The site on this target, a putative gamma-glutamylcyclotransferase from Insolitispirillum peregrinum, posed a problem of mixed chemistry. Leucines, prolines and alanines offered nonpolar surface, but they were spread over strands, loops and helices, with charged side chains and exposed backbone among them. A binder had to cover the greasy parts without stranding polar groups away from water. All structures and outcomes described here came from computation, and none was measured in an experiment.

Target sequence: MTPSFAIQHAGQAAQDEPLFVFGSLMDMDLLAVVLGDCQHLRHAAAVLPGYRRCCVEDEVFPIVVQDDISTVDGLLVHGLTARDLDRILFFEGPAYALLPCEVDHLDSDRRRRTPARAFFATALLSPRPQSWDYAYWQAQEKPLALNIAAETMALYGSVAASDLSGALWDGIKARAVARLSTGEGIRCAA

Starting binder sequence: MNKYLKSAIYLAEIYEKLKDKMTEYFKANLEQLYDFFLDKFIEYLESGGSPDDDDTDVYKRGA

The two are predicted to dock like this:
Amino acid sequence: MTPSFAIQHAGQAAQDEPLFVFGSLMDMDLLAVVLGDCQHLRHAAAVLPGYRRCCVEDEVFPIVVQDDISTVDGLLVHGLTARDLDRILFFEGPAYALLPCEVDHLDSDRRRRTPARAFFATALLSPRPQSWDYAYWQAQEKPLALNIAAETMALYGSVAASDLSGALWDGIKARAVARLSTGEGIRCAA
Amino acid sequence: MNKYLKSAIYLAEIYEKLKDKMTEYFKANLEQLYDFFLDKFIEYLESGGSPDDDDTDVYKRGA
Repeated sequence: MTPSFAIQHAGQAAQDEPLFVFGSLMDMDLLAVVLGDCQHLRHAAAVLPGYRRCCVEDEVFPIVVQDDISTVDGLLVHGLTARDLDRILFFEGPAYALLPCEVDHLDSDRRRRTPARAFFATALLSPRPQSWDYAYWQAQEKPLALNIAAETMALYGSVAASDLSGALWDGIKARAVARLSTGEGIRCAA
Repeated sequence: MNKYLKSAIYLAEIYEKLKDKMTEYFKANLEQLYDFFLDKFIEYLESGGSPDDDDTDVYKRGA
């Protein structure tokens, strides 16, 4: 598993396919914490048809589930390097699977069906019936999420994503809470 | 059913359904994730876990 999966497969189109994001990675501050430098990226509004974005049992982040009459508004992220994708895979961990999908690209004055990839839930994530509210997450959950992401990504390159559990994960959460409580952590702009 | 086993079965089903539409990158990533869930299920059983137990210690982060 070392070097990382995305770096080992960099020439196999990791850079060519956009990533559709529908949850916390829509937030530019969070994305910047995960990637470090994101100035090279391009974003476009997009819609994932045939899915509904819902809350997850015991979590503050969403999943998408099949629902033929629904759509999910999100963003296509273009320009991801192999290292960018590797960092995102590390951040997302094993609760999601990265799978191909098709989204409607809403660039400018036309709608265009576009091949993409997105993180879909494994059985580790149980949906709730409620729709996930991005604005609520940004107002209430984002400050802690930024610090958890920062503590998580500090371990990038040192451990595998699959090892982020148990005491290691508890340590990440505790340090993130401590940073937020002392005012030394990452915060949203007031 | 144990969530590690359930996830492995799901990934195997998705692999068969989508493999003709997947690059080698997607296939390899999915195979690695499948192996992870099987290893976790075996580890869970070896620790004395019940197949009906929902408790997992895997980090869950939002997309």

The 63-residue minibinder met the target through two helices and their flanking loops, including a C-terminal tail. A script chose the changes, and each step was applied to and compared with the parent, meaning the best design up to that point.

## Step 1: helix 2 and the tail tip

The combination p.Leu33Tyr + p.Gly62Leu + p.Ala63Leu ranked far lower than the parent. Binder Leu33, in helix 2, had rested against target Pro94 and Ala97, while the two tail residues only grazed the area around target Glu92 and Tyr96. The variant could not be placed reliably on the target. Every change added bulk, but this step could not single out a culprit.

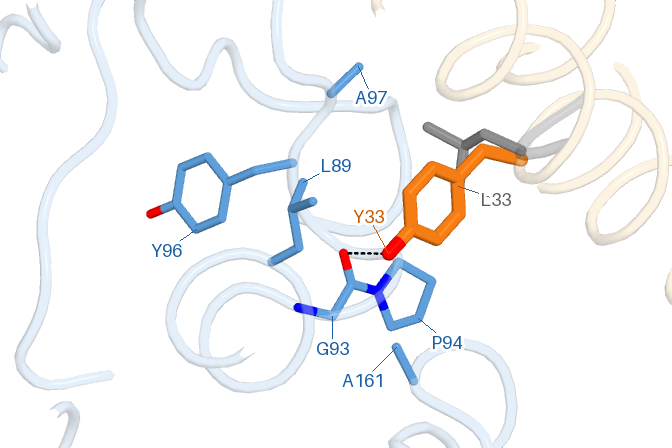
The p.Leu33Tyr site near target Pro94, Tyr96 and Ala97, with the old side chain in gray, the new one in orange and target residues in blue. These views use one predicted model apiece and draw its polar contacts as dashes; some don't hold up in repeat predictions, and the text doesn't count them.

## Step 2: position 32

With p.Gln32Glu, the predicted effect was neutral. Binder Gln32, in helix 2, had brushed target Met1 and Phe5, and the glutamate made no lasting contact. The position seemed peripheral enough to accept a charge, and the parent was retained.

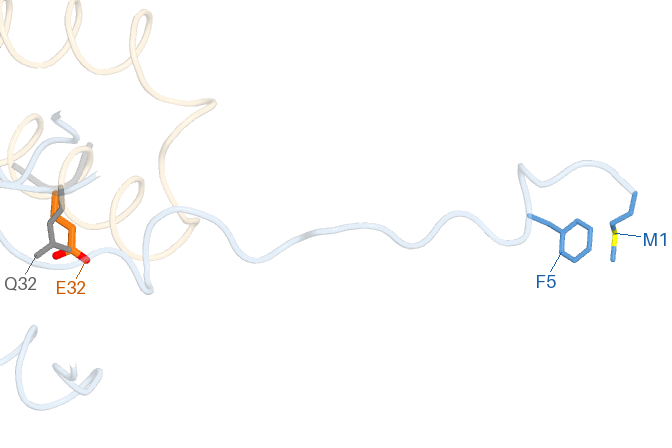
The p.Gln32Glu site with target Met1 and Phe5.

## Step 3: along helix 2

The changes p.Tyr25Trp + p.Ala28Val + p.Phe37Val were predicted to diminish binding greatly. In the parent, binder Tyr25 lay against target Phe5, His9 and Leu85, and binder Ala28 also met Phe5. Farther along the helix, binder Phe37 spanned target Pro94, Thr122 and Leu124. No dependable binding arrangement emerged after two side chains grew and the third shrank, so crowding and lost coverage were both possible causes.

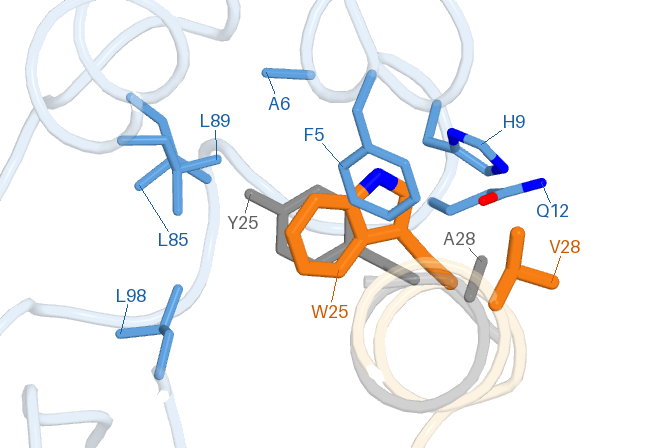
The p.Tyr25Trp + p.Ala28Val sites near target Phe5, His9 and Leu85, with the variant overlaid on the parent's pose.

## Step 4: positions 29, 37 and 60

The variant p.Asn29Asp + p.Phe37Leu + p.Lys60Ile came out far behind in the prediction, with its placement uncertain. Binder Asn29 had sat against target Phe5 and Leu89, nonpolar neighbours that would poorly accommodate a charge. Leucine kept position 37 hydrophobic but gave up the ring, and tail residue Lys60 had only skimmed target Glu59, Leu124 and Leu125. Their separate costs remained unknown.

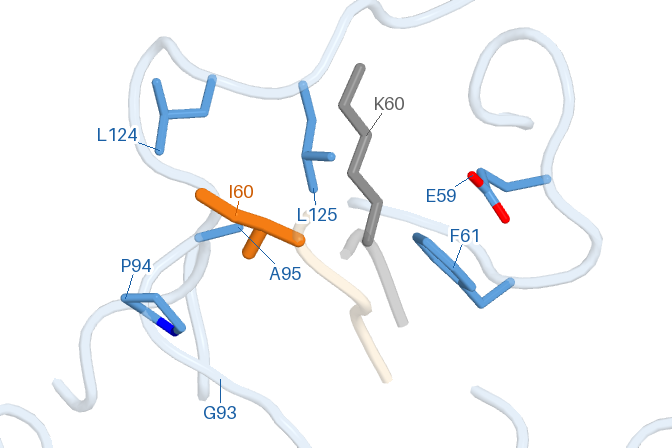
The p.Lys60Ile site with target Glu59, Leu124 and Leu125.

## Step 5: positions 29, 37 and 61

For p.Asn29Arg + p.Phe37Val + p.Arg61Lys, the predicted effect was strongly negative, and no trustworthy complex resulted. Binder Arg61, in the tail, had hydrogen-bonded to the backbone of target Phe90 and Phe91, which lysine's single amino group might not reproduce. However, the variant also put a charge at position 29 and again removed the Phe37 ring, so the lysine could not be blamed specifically.

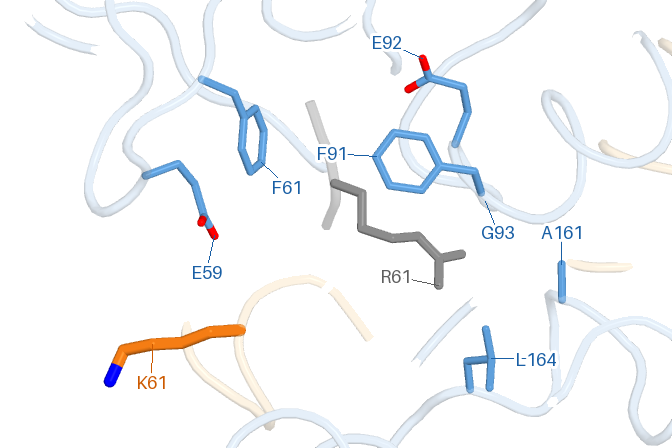
The p.Arg61Lys site near target Phe91 and Glu92, with the variant overlaid on the parent's pose.

## Step 6: positions 7, 37 and 56

Combining p.Ser7Pro + p.Phe37Ser + p.Thr56Val gave a design that ranked far lower and had no well-defined position on the target. Binder Ser7, in helix 1, had hydrogen-bonded to the backbone of target Ala123. Proline lacks that hydroxyl and tends to disrupt helices, while serine at 37 could cover little nonpolar surface. Either seemed a likelier cause than replacing tail residue Thr56, which had no stable target partner.

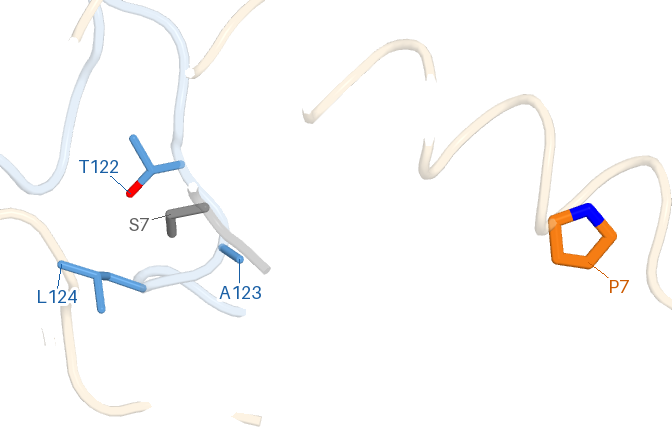
The p.Ser7Pro site beside target Thr122, Ala123 and Leu124, with the variant overlaid on the parent's pose.

## Step 7: position 62

On its own, p.Gly62Leu was predicted to diminish binding sharply. Binder Gly62 had only light contact with target Phe61, Phe91, Glu92 and Tyr96, yet leucine left the complex unresolved. Those faint contacts did not explain so large a loss. The change could have accounted for step 1 by itself, leaving the other two changes there unjudged.

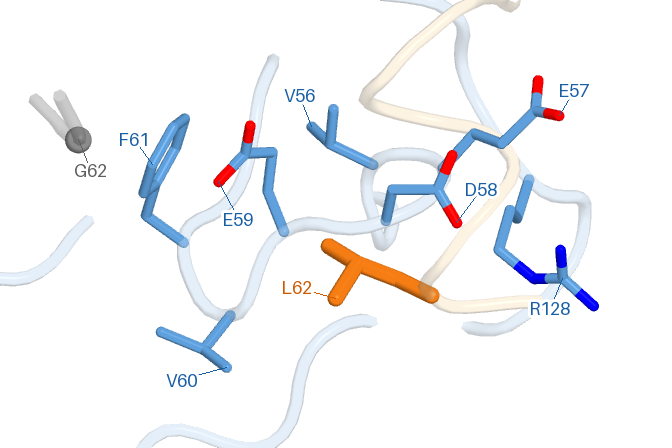
The p.Gly62Leu site near target Glu59, Val60 and Phe61, with the variant overlaid on the parent's pose.

## Step 8: position 26

The single change p.Phe26Glu came out far ahead in the prediction and was carried forward as the new parent. Binder Phe26, in helix 2, had leaned on target Leu98 and Arg117. The glutamate gave up that packing and lay near target Glu17, a normally unfavourable pairing of like charges, while binder Tyr25 gained contact with target Ala10. These contacts did not account for the gain. Attraction to the nearby target Arg117 was conceivable, but this model showed no salt bridge.

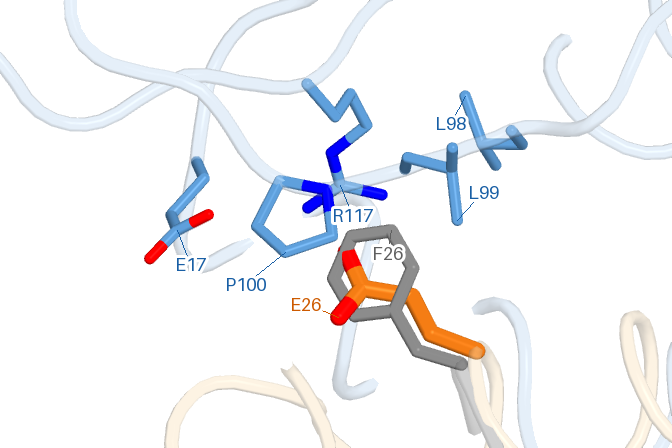
The p.Phe26Glu site with target Glu17, Leu98 and Arg117.

## Step 9: position 36

Introducing p.Phe36Lys had a large negative predicted effect. Binder Phe36, in helix 2, had contacted target Pro94 and Ser162. Lysine kept Ser162 and formed a salt bridge with target Asp163, but let go of Pro94. The binder also moved: its Lys21 and Glu26 met target Pro100 and Leu98, respectively, while its Leu30 left target Leu99. The new ion pair apparently could not repay the lost hydrophobic packing.

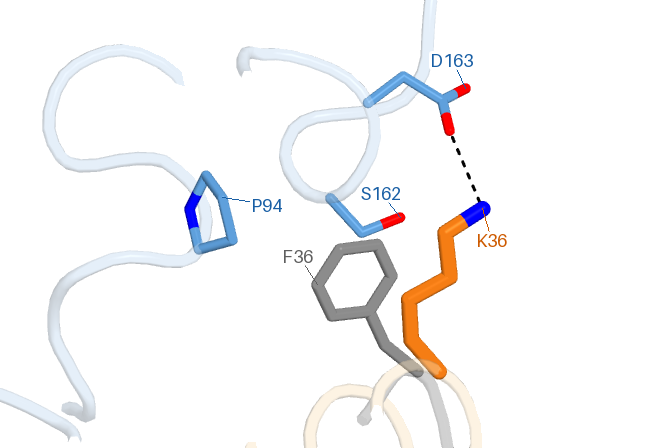
The p.Phe36Lys site with target Pro94, Ser162 and Asp163.

## Step 10: positions 18, 26 and 37

The set p.Leu18Asp + p.Glu26Thr + p.Phe37Asn ranked lower than the parent. Binder Leu18, in helix 1, had covered target Leu99 and Pro100, whereas aspartate merely grazed Pro100. Threonine at 26 sat loosely by target Leu98, Pro100 and Arg117, and asparagine at 37 hardly reached target Leu124. Binder Tyr59 picked up target Ala95, but the thinning of two nonpolar contacts, and perhaps the loss of Glu26, probably mattered more.

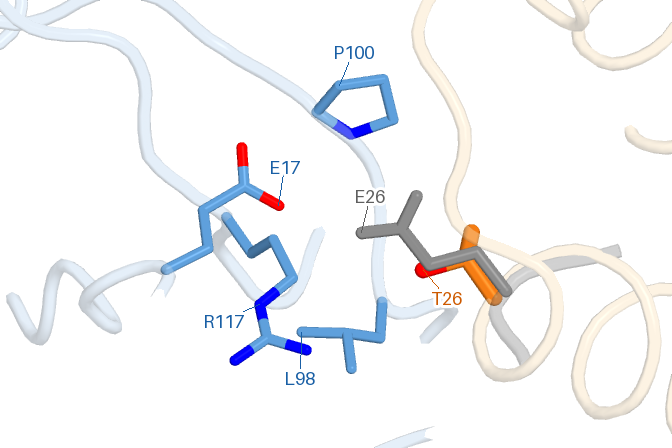
The p.Glu26Thr site with target Glu17, Leu98, Pro100 and Arg117.

## Step 11: helix 1 and the tail tip

In the prediction, p.Ser7Asp + p.Gly62Ala + p.Ala63Gly came out behind. Aspartate preserved the hydrogen bond to the backbone of target Ala123 and also packed against that residue. Both tail positions disengaged, however, including binder residue 63, whose alanine in this parent had made a backbone hydrogen bond to target Ser24 and touched target Tyr96.

As the binder shifted, its Lys21 reached target Pro100, but its Lys3, Tyr4 and Lys6 lost target Ser126, Leu124 and Ala123, respectively. Loosening at both ends of the chain was a plausible explanation.

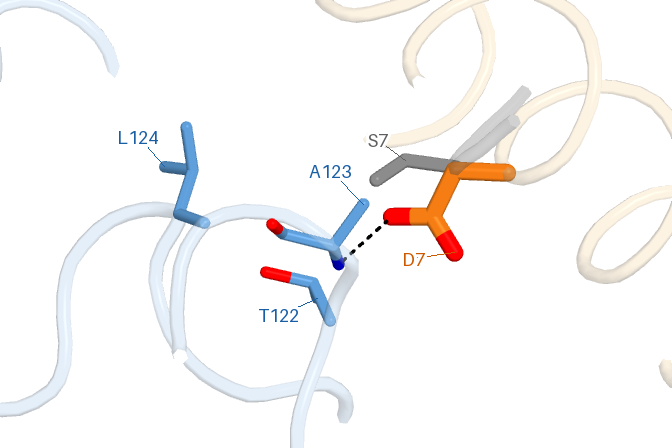
The p.Ser7Asp site with target Thr122, Ala123 and Leu124.

## Step 12: positions 6, 7 and 60

The changes p.Lys6Trp + p.Ser7Trp + p.Lys60Ser were predicted to diminish binding severely, and yielded no credible pose. Binder Lys6 and Ser7 had both addressed target Ala123, and two adjacent indole rings may have been too much for that loop. The loss of binder Lys60, lightly associated with target Glu59, Leu124 and Trp169, could also have contributed.

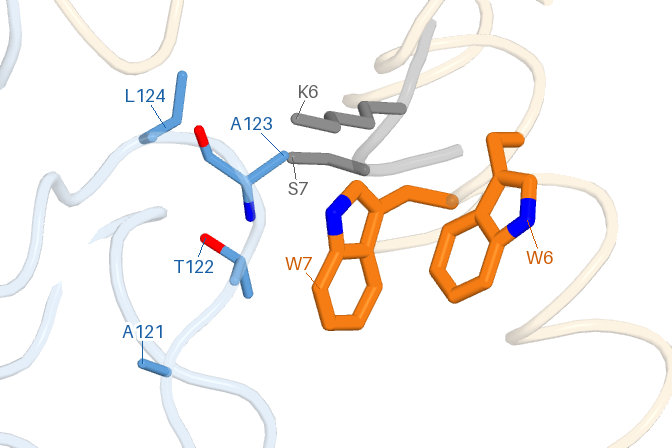
The p.Lys6Trp + p.Ser7Trp sites beside target Thr122, Ala123 and Leu124.

## Step 13: positions 24, 28 and 61

The variant p.Glu24Lys + p.Ala28Leu + p.Arg61Lys ranked about level with the parent and was not adopted. Binder position 24, in helix 2, stayed clear of the target. Leucine at 28 lost alanine's contact with target Phe5, and lysine at 61 lost arginine's hydrogen bond to the target Phe90 backbone and its packing against target Trp169.

In the shifted pose, binder Lys21 and Asn29 gained target Pro100 and Leu89, respectively, while binder Tyr25 left target Ala10 and binder Glu26 moved away from target Glu17. The lost contacts were presumably minor or compensated.

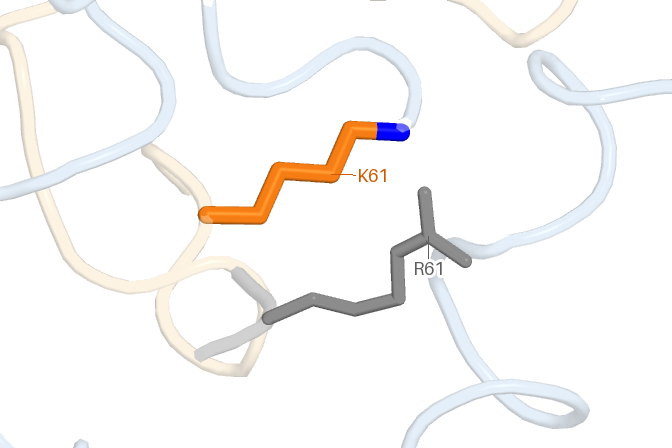
The p.Arg61Lys site, with the old binder overlaid on the new pose and no target residue near enough to be drawn.

## Step 14: position 37

For p.Phe37Glu alone, the predicted effect was negative. Binder Phe37 had bridged target Pro94, Thr122 and Leu124, and glutamate retained only Leu124. Binder Ser7 and Leu11 gained packing along target Thr122 to Leu124, but binder Lys6 lost target Ala123 and binder Leu30 lost target Leu99. This isolated change supported the inference that the patch favoured a broad nonpolar ring, consistent with the lower rank of every earlier variant lacking Phe37.

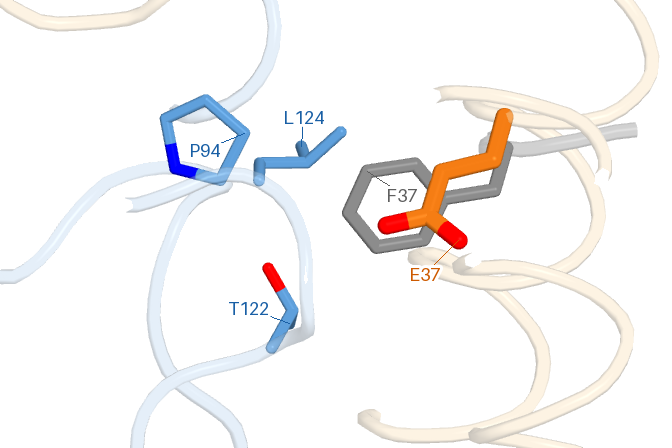
The p.Phe37Glu site with target Pro94, Thr122 and Leu124.

## Step 15: positions 10, 37 and 63

Together, p.Tyr10Glu + p.Phe37Lys + p.Ala63Gly ranked far lower. In helix 1, binder Glu10 hydrogen-bonded to the target Ala123 backbone, where tyrosine had only skimmed target Leu99, Phe120 and Ala121. Binder Lys37 packed and hydrogen-bonded with target Thr122 but abandoned Pro94 and Leu124. Glycine at 63 gave up the bond to target Ser24, binder Ser7 lost its bond to target Ala123, and binder Leu30 again left target Leu99. New polar contacts seemed a poor trade for these losses.

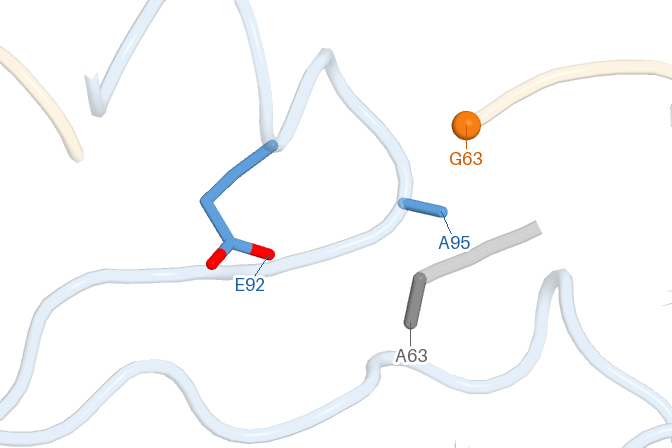
The p.Ala63Gly site near target Glu92 and Ala95, with the old binder overlaid on the new pose.

## Step 16: positions 7, 58 and 62

The combination p.Ser7Phe + p.Val58Asn + p.Gly62Phe was predicted to boost binding, and all three changes passed into the new parent. Binder Phe7 exchanged serine's hydrogen bond for packing against target Thr122 and Ala123. Binder Phe62 settled against target Pro94, Leu124, Leu164 and Ser165, away from glycine's former neighbours. Asparagine at 58 made no persistent contact, where valine had brushed target Leu124.

The binder repositioned, so that its Lys21 met target Pro100, its Tyr25 hydrogen-bonded to target Asp86 and its Phe36 reached target Leu124. Contacts from binder Lys3, Lys6 and Tyr25 to target Ser126, Ala123 and Ala6, respectively, disappeared. Added aromatic packing was a reasonable explanation, though no single change could take the credit. Since leucine at 62 had fared so poorly in an earlier parent, hydrophobicity alone seemed insufficient there.

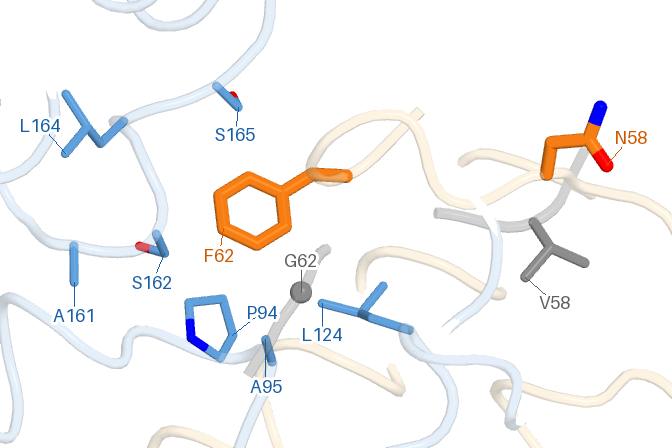
The p.Val58Asn + p.Gly62Phe sites with target Pro94, Leu124, Leu164 and Ser165, with the old binder overlaid on the new pose.

## Step 17: position 26

With p.Glu26Gln, the design came out far behind in the prediction. In this parent, binder Glu26 packed against target Arg117 and formed a salt bridge with it. Glutamine, similar in size but neutral, left no reliable pose. The negative charge therefore appeared important, in keeping with the lower ranks of designs carrying phenylalanine or threonine here.

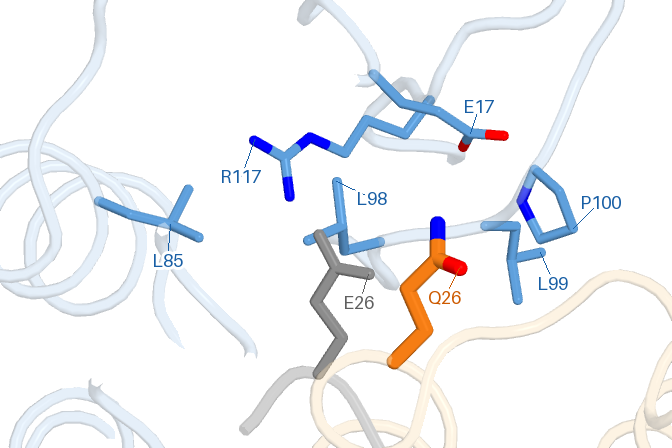
The p.Glu26Gln site with target Glu17, Leu98 and Arg117.

## The resulting design

The best design was that of step 16, carrying p.Ser7Phe + p.Phe26Glu + p.Val58Asn + p.Gly62Phe. It ranked far higher than the start, and its interface was predicted with confidence.

Final binder sequence: MNKYLKFAIYLAEIYEKLKDKMTEYEKANLEQLYDFFLDKFIEYLESGGSPDDDDTDNYKRFA

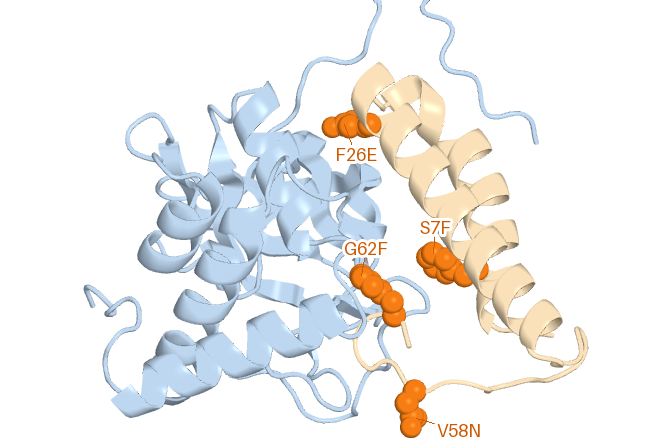
The whole final complex, with the target in pale blue, the binder in pale orange and side chains that differ from the start as orange spheres.

## What the predictions favoured

The predictions favoured aromatic coverage of the target's Pro94 and Thr122 to Leu124 loops, paired with an acidic side chain facing target Arg117. Single changes gave the firmest support for phenylalanine at binder positions 36 and 37 and glutamate at 26. Binder Phe7 and Phe62 extended the aromatic coverage, but were supported only jointly, alongside Asn58.

Other contacts were present in the final model without having been tested singly. Binder Leu18, Met22, Leu30 and Leu33 supplied nonpolar side chains along target Pro94 to Pro100, and binder Tyr4 and Tyr59 flanked target Leu124. Binder Tyr25 combined packing against target Leu85 and Leu89 with a hydrogen bond to target Asp86. Binder position 32 tolerated a charge, as did 24 in either sign within a combined change.

The predictions disfavoured neutralising binder Glu26, placing leucine at 62, and trading the rings at 36 or 37 for charged or smaller side chains, even when the replacement found a salt bridge or hydrogen bond of its own.